# Designing a minibinder against the methyltransferase RsmD

A tryptophan, with its broad indole ring, marks this site on RsmD, the 16S rRNA (guanine(966)-N(2))-methyltransferase from the Rhizobium/Agrobacterium group. It shares a helix with acidic residues, beside a histidine-glycine loop and strands bearing arginines.

Target sequence: MRIVGGEFRGRSLAAPKSNTIRPTIDRTRESLFNILSHAYPESLDGTRILDVFAGTGAVGLEALSRGCRVALFVENGVEGRGLLWENIDALGLHGRARILRRDATKLGSVNNIEPFDVLFADPPYAQGQGEKAFVAAHLGGWLVPGALAILEERADVLVTVDPAFKLLESRTFGDSIMHFYRYEP

Starting 66-residue minibinder: MSEQKRKIAEAIERRKAYLRENREKYEELLANGGEDDPDVKKFREEFIYSKEIVEESLREMDEYLQ

Folding the sequences together gives this model.
């Protein structure tokens, strides 16, 4: 597993040892960031990304490589946080990458954390956790108005998110689908 | 100590080095440019943010190793 583009292109990321973490594969991540750079270029330049269900951090780390200023990774699992610490350390991103040990479906209030321009959610498939994370991010004040929100799900699963998120488009990648939303609270 | 715990212990030390190096750089910039220098103001803002993140990570990583 490698960073595909930007400042850290070609750098290796630590791989999970258990099947409880499903990393976004390099090809899917490349396609996502091609869409972002072409259709949503403002989402990558100097922005703040919230990567929920972060796992290895592959998406948020790619975003940092591609020009995002800072990333917050929400990961409740011990293995995922260990991988995040290792990957952040390997890339020297100590001051630009924050890990929040929390359940993404129960984020609570953003408090003193500055809200984010981009949300990426890649929950376990078919369990409704992405919709819950979107509600939690909305109610907790985690996103700026006009933020781009992206939800990955298995292609055969119907997704209905909080009305504050207006569907822009959906893109299928093999057995996966990514839904792109504009946050309009 | 497991291999993962060893890697985390090494990551802790690199984070401590990051804090020391950036504090020293800030102090150097401040001495050379003064509080109103644009480069000093920019570095201070970034360093305050990164320091909070790194110190938070250090507390969580220390907890993990216990």
């Amino acid at each position: 597993m490698r960073i595909v583009g930007g400042e850290f292109r070609g750098r290796s990321l630590a791989a999970p040892k258990s099947n409880t973490i499903r990393p976004t594969i390099d090809r899917t991540r490349e396609s996502l960031f091609n869409i972002l750079s072409h259709a949503y270029p403002e989402s990558l330049d100097g922005t703040r990304i919230l990567d929920v269900f972060a796992g290895t951090g592959a998406v948020g780390l790619e975003a940092l490589s591609r020009g995002c200023r800072v990333a917050l990774f929400v990961e409740n699992g011990v293995e995922g946080r260990g991988l995040l610490w290792e990957n952040i350390d390997a890339l020297g991103l100590h001051g630009r990458a924050r890990i929040l040990r929390r359940d993404a479906t129960k984020l609570g209030s953003v408090n003193n954390i500055e809200p984010f321009d981009v949300l990426f959610a890649d929950p376990p498939y078919a369990q409704g956790q992405g919709e819950k994370a979107f509600v939690a991010a909305h109610l907790g004040g985690w996103l700026v108005p006009g933020a781009l929100a992206i939800l990955e799900e298995r292609a055969d699963v119907l997704v209905t998110v909080d009305p504050a998120f207006k569907l822009l488009e959906s893109r299928t990648f093999g057995d996966s689908i990514m839904h792109f939303y504009r946050y309009e609270p | 100590m497991s291999e993962q715990k060893r890697k985390i212990a090494e990551a802790i030390e690199r984070r401590k080095a990051y804090l020391r190096e950036n504090r020293e750089k800030y102090e150097e910039l401040l001495a050379n440019g003064g509080e109103d220098d644009p480069d000093v103001k920019k570095f201070r803002e970034e360093f305050i943010y990164s320091k909070e993140i790194v110190e938070e990570s250090l507390r969580e990583m220390d907890e993990y190793l216990q």

All structures and binding effects here were computed, and none was measured. The binder met the target with two helices. Each round made replacements in the running best, initially the starting design, and was compared with it.

## The Trp85 helix and its neighbouring strands

Round 1 changed tyrosine 49 to alanine and methionine 61 to arginine, both in the second helix. The binder was predicted to hold the target far less firmly. Its Tyr49 had rested against target Val70, and its Met61 against target Trp85. The variant could not be placed reliably, perhaps because these nonpolar contacts gave way to a methyl group and a charge.

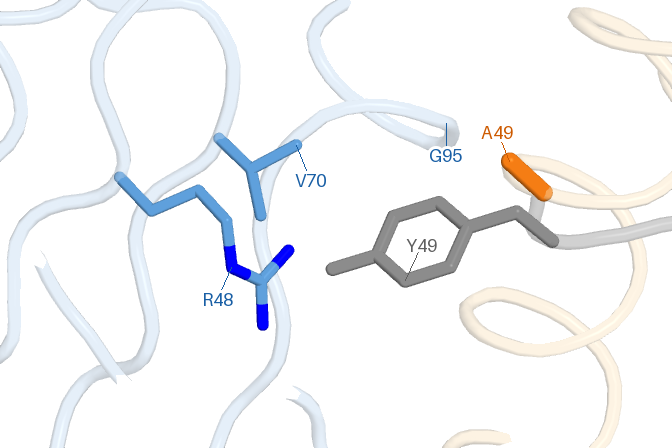
Tyrosine 49 to alanine near target Arg48, Val70 and Gly95, with the old side chain gray, the new one orange and target residues blue. Each close-up shows one of several predicted models, with close polar atoms joined by dashes; a bond that most other predictions lack is treated as absent in the text.

Round 2 changed alanine 11 to leucine and arginine 14 to histidine in the first helix, and glutamate 60 to glutamine in the second. Predicted affinity rose, making this the running best. Binder Ala11 had reached only target Asp89, whereas leucine also covered Trp85 and Glu86. Binder His14 traded a salt bridge with target Asp89 for a hydrogen bond. Binder Gln60 and the unchanged Arg15 gained hydrogen bonds to the target backbone at Ile99 and Trp85, respectively. Fuller packing and these bonds may both have helped.

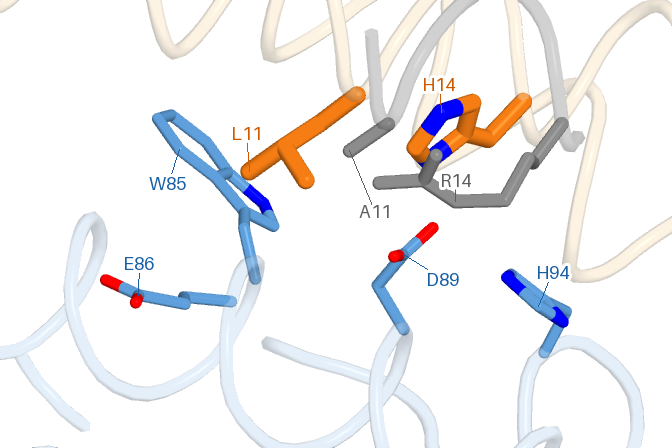
Alanine 11 to leucine and arginine 14 to histidine beside target Trp85, Glu86, Asp89 and His94.

Round 3 changed isoleucine 8 to leucine in the first helix and glutamate 56 to methionine in the second. The binder was expected to bind much less tightly. Its Leu8 still met target Trp85, but its uncharged Met56 only grazed target Arg98. The lost salt bridge there was a plausible cause.

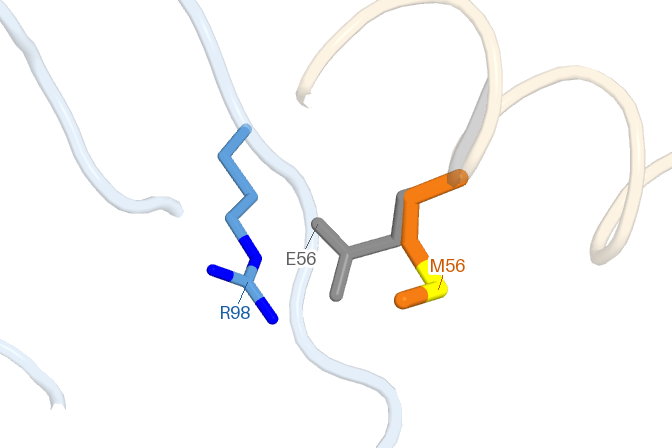
Glutamate 56 to methionine beside target Arg98.

Round 4 changed histidine 14 to methionine and tyrosine 49 to isoleucine. In the model, the binder held the target far less firmly, and its position was uncertain. Methionine could not reproduce histidine's hydrogen bond to target Asp89, and isoleucine may have fitted differently against target Val70.

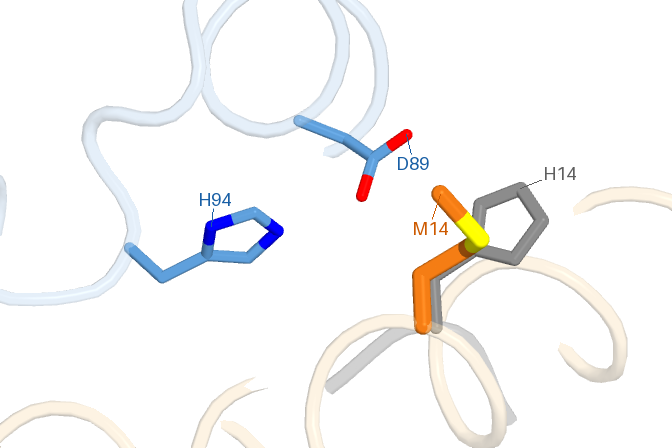
Histidine 14 to methionine near target Asp89 and His94.

Round 5 changed leucine 11 to isoleucine, tyrosine 18 to valine in the first helix, and tyrosine 64 to phenylalanine in the second. Predicted affinity fell sharply, with no dependable binding arrangement. The binder's Leu11 and Tyr64 had both touched target Trp85, and its Tyr18 had met target His94. All the new side chains were hydrophobic, suggesting that shape or the tyrosine hydroxyls mattered too.

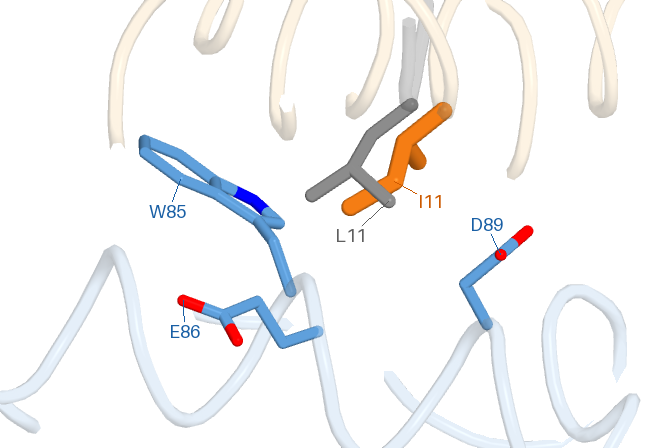
Leucine 11 to isoleucine beside target Trp85, Glu86 and Asp89.

## Asp89, the His94 loop and Arg98

Round 6 changed leucine 11 to alanine, histidine 14 to arginine and, in the second helix, valine 54 to glutamine. The binder was expected to bind less tightly. Its Arg14 restored a salt bridge to target Asp89, and its Gln54 hydrogen-bonded to the backbone of target His94. However, alanine no longer reached target Trp85 or Glu86. The binder shifted, and its Arg15 lost its bonds to target Trp85 and Asp89. The new contacts apparently did not repay the losses.

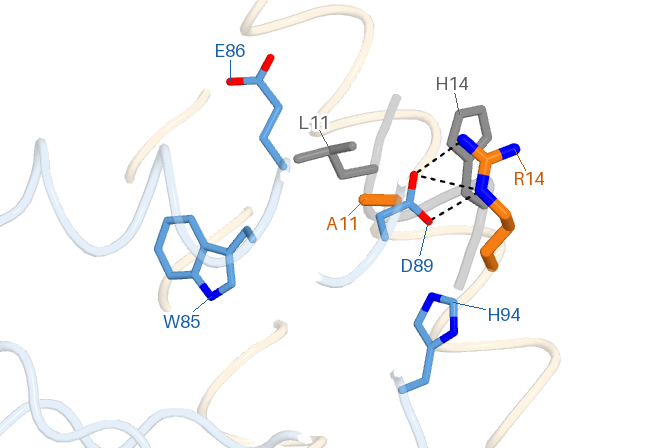
Leucine 11 to alanine and histidine 14 to arginine near target Trp85, Glu86, Asp89 and His94.

Round 7 changed valine 54 to methionine and glutamate 56 to glutamine. The binder was predicted to hold the target much less firmly, and no trustworthy complex emerged. A longer side chain may have crowded target His94, while glutamine removed the charge paired with target Arg98.

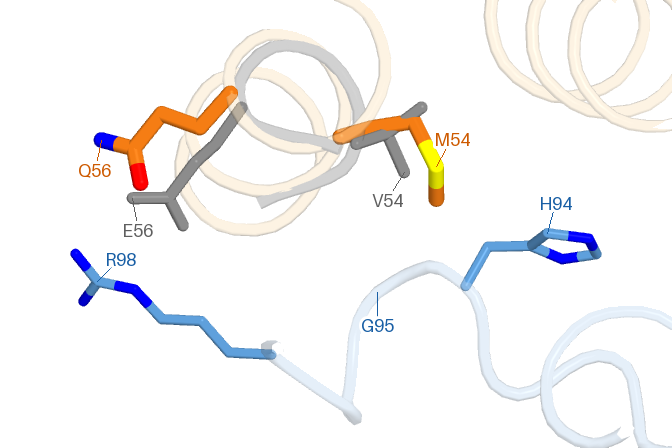
Valine 54 to methionine and glutamate 56 to glutamine near target His94, Gly95 and Arg98, with the variant laid onto the earlier pose.

Round 8 changed tyrosine 49 to lysine and glutamate 56 to glutamine. Computed affinity fell. Binder Lys49 left target Val70 and found no lasting partner. Binder Gln56 hydrogen-bonded to target Arg98, but a neutral amide cannot supply a salt bridge. Either loss could have contributed.

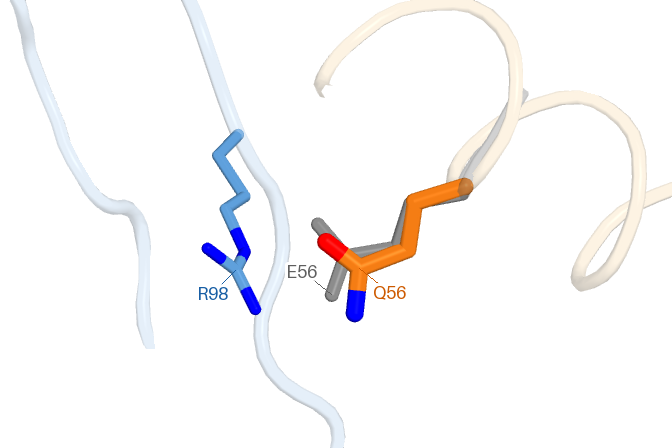
Glutamate 56 to glutamine beside target Arg98.

Round 9 changed leucine 11 to lysine and tyrosine 64 to tryptophan. The binder was expected to bind far less tightly and could not be positioned with confidence. Lysine might seem suited to target Glu86 and Asp89, but it also put a charge where leucine had covered target Trp85. The larger ring at binder position 64 may have fitted poorly against target Val78 and Trp85.

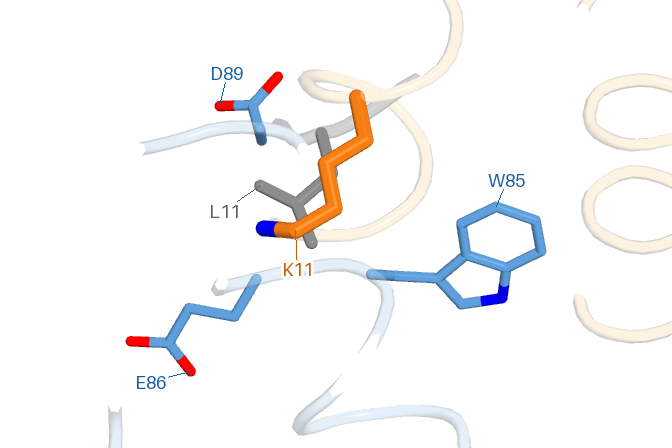
Leucine 11 to lysine near target Trp85, Glu86 and Asp89.

Round 10 changed lysine 41 to arginine and serine 50 to glycine, both in the second helix. The binder was predicted to hold the target more firmly and became the running best. Neither residue at binder position 41 engaged the target consistently, and glycine only brushed target Gly95, where serine had rested. These contacts did not explain the gain.

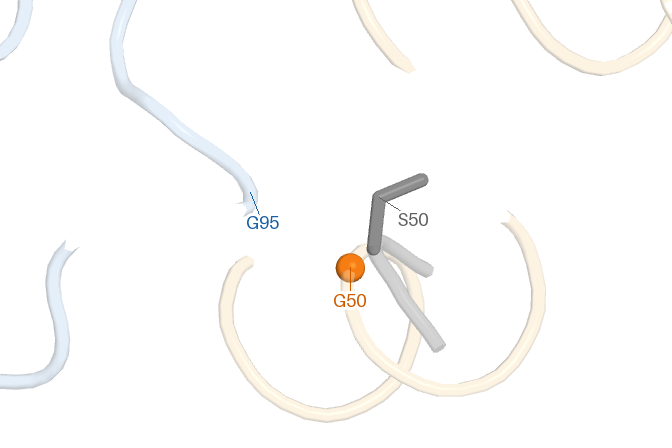
Serine 50 to glycine beside target Gly95.

Round 11 changed leucine 11 to asparagine and arginine 15 to glycine in the first helix. Predicted affinity fell steeply, and the binder's placement was unreliable. Its Arg15 had linked the target's Trp85 backbone, Asp89 and His94. Glycine offered none of that reach and can destabilize a helix, while asparagine made a hydrophobic contact polar.

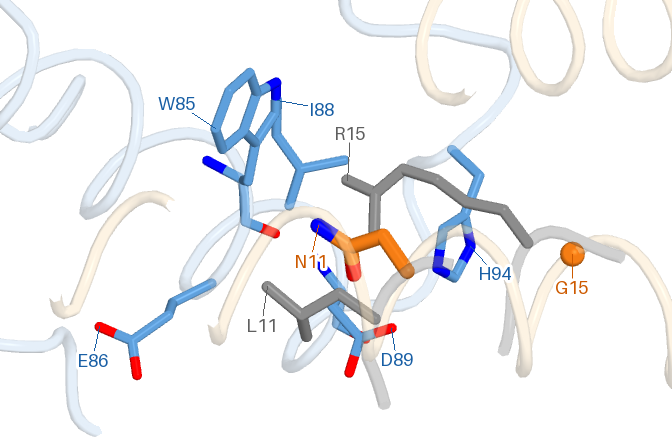
Leucine 11 to asparagine and arginine 15 to glycine near target Trp85, Asp89 and His94, with the variant laid onto the earlier pose.

## The arginines around Val70 and the strand backbone

Round 12 changed isoleucine 8 to valine and tyrosine 49 to glutamate. The binder was expected to bind more tightly, and both replacements entered the running best. Its Val8 kept the contact with target Trp85, and its Ile53 gained one with target Gly95. Binder Glu49 exchanged packing against target Val70 for salt bridges with Arg48 and Arg69. Charge complementarity was a likely contributor, consistent with lysine finding no partner here, though glutamate was not tested alone.

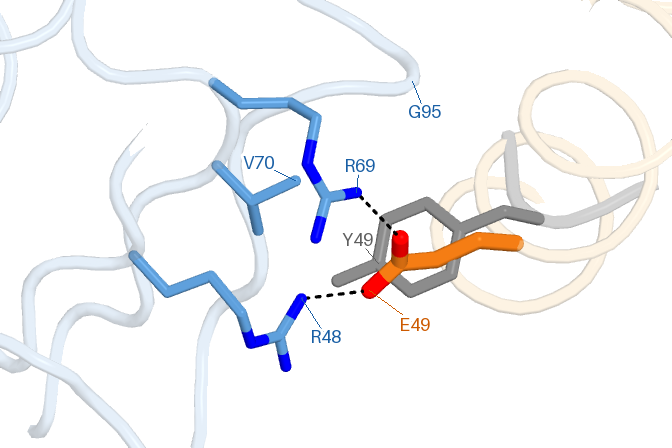
Tyrosine 49 to glutamate among target Arg48, Arg69, Val70 and Gly95.

Round 13 changed arginine 15 to glutamine, glutamate 56 to arginine and glutamine 60 to threonine. The modelled binder held the target far less firmly and sat differently. Its Gln15 now bonded to the backbone of target Val78, its Arg56 paired with target Glu86 instead of Arg98, and its Thr60 bonded to target Trp85 instead of Ile99. Removing one charge and reversing another probably undermined the earlier arrangement.

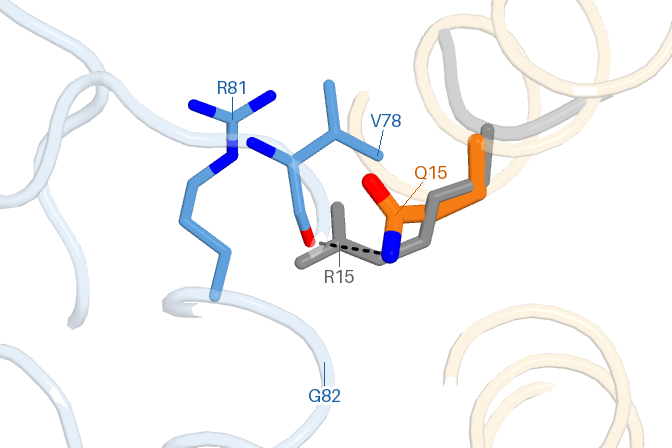
Arginine 15 to glutamine near target Val78, Arg81 and Gly82, with the old binder laid onto the new pose.

Round 14 changed glutamate 35 to proline in a loop and serine 57 to asparagine in the second helix. Predicted affinity held about steady, and the running best stayed unchanged. Binder position 35 had no persistent contact before or after. Binder Asn57 added a hydrogen bond to the backbone of target Ala97, perhaps only offsetting the cost of shedding water.

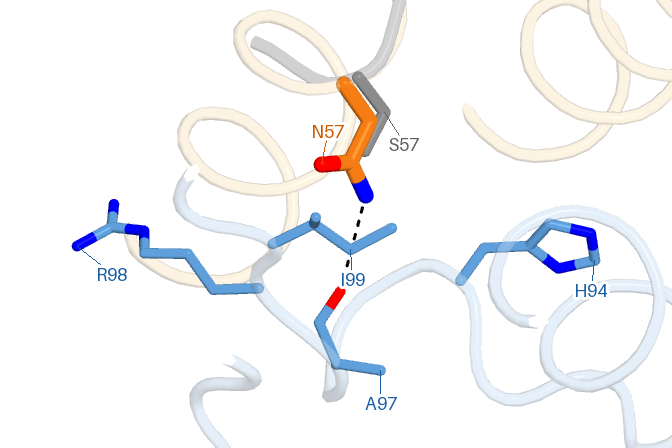
Serine 57 to asparagine near target His94, Ala97, Arg98 and Ile99.

## The Trp85 ring and the surrounding site

Round 15 changed valine 8 to tyrosine, leucine 11 to glutamate and methionine 61 to threonine. The binder was expected to bind much less tightly, with no convincing placement. All three original residues had touched target Trp85. Tyrosine added bulk, threonine shortened the reach, and glutamate risked repulsion from target Glu86 and Asp89.

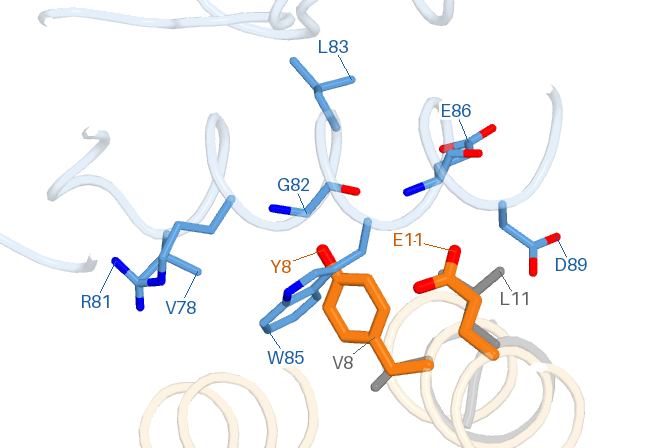
Leucine 11 to glutamate and valine 8 to tyrosine near target Trp85, Glu86 and Asp89, with the variant laid onto the earlier pose.

Round 16 changed tyrosine 18 to lysine and glutamate 56 to aspartate. The binder was predicted to hold the target far less firmly. Its Tyr18 had lain against target His94 and Gly95, whereas lysine scarcely met His94. Binder Asp56 kept the salt bridge to target Arg98, so the missing ring seemed the likelier cause, although the shorter acid may also have mattered.

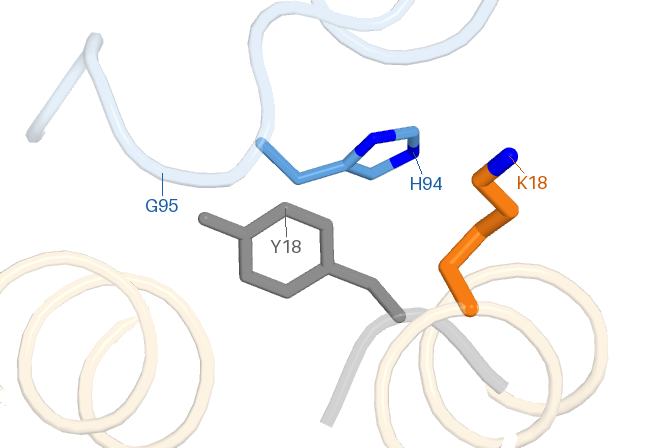
Tyrosine 18 to lysine beside target His94 and Gly95.

Round 17 changed glutamate 49 to tyrosine and methionine 61 to tryptophan. Computed affinity fell sharply, leaving the complex poorly defined. Tyrosine could not form the salt bridges to target Arg48 and Arg69, but earlier designs had accommodated it. That cast suspicion on the rigid bulk of binder Trp61 against target Trp85.

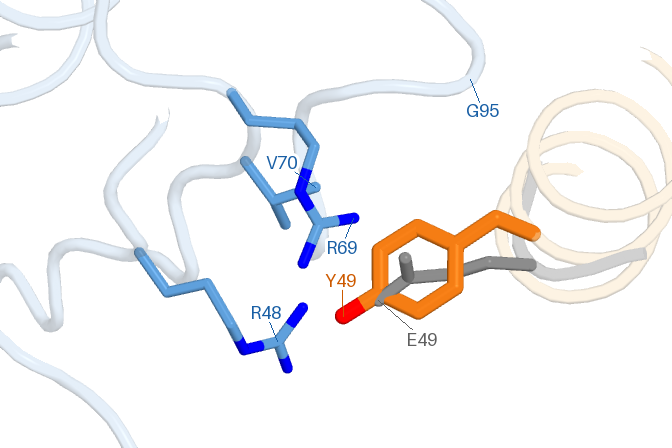
Glutamate 49 to tyrosine near target Arg48, Arg69, Val70 and Gly95, with the variant laid onto the earlier pose.

## The whole interface

The best design came from round 12 and carried Val8, Leu11, His14, Arg41, Glu49, Gly50 and Gln60. It was predicted to bind far more tightly than the start, with a confidently modelled interface.

Final sequence: MSEQKRKVAELIEHRKAYLRENREKYEELLANGGEDDPDVRKFREEFIEGKEIVEESLRQMDEYLQ

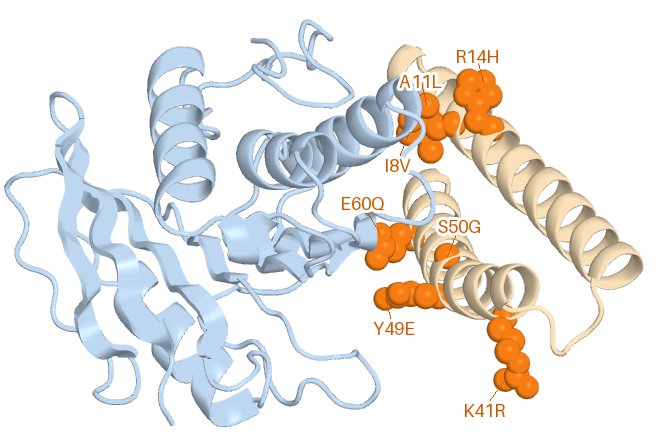
The final complex, with the target pale blue, the binder pale orange and side chains that differ from the start as orange spheres.

The predictions favored surrounding target Trp85 with well-fitted hydrophobic side chains: binder Val8, Leu11, Met61 and Tyr64. At the target's His94 loop, they favored the ring of binder Tyr18 alongside compact Val54 and Ile53.

Around this packing, they favored complementary polar groups. Binder Lys7 paired with target Glu86, binder His14 and Arg15 engaged target Asp89, and binder Gln60 bonded to the backbone of target Ile99. The target's arginines were met by acids: binder Glu49 for Arg48 and Arg69, Glu56 for Arg98, and Glu63 for Arg101.

Because replacements came in groups, these preferences remained inferences. The predictions argued against polar or charged residues at binder positions 11 and 61, larger rings beside target Trp85, and giving up the binder's Arg15, Tyr18 or Glu56.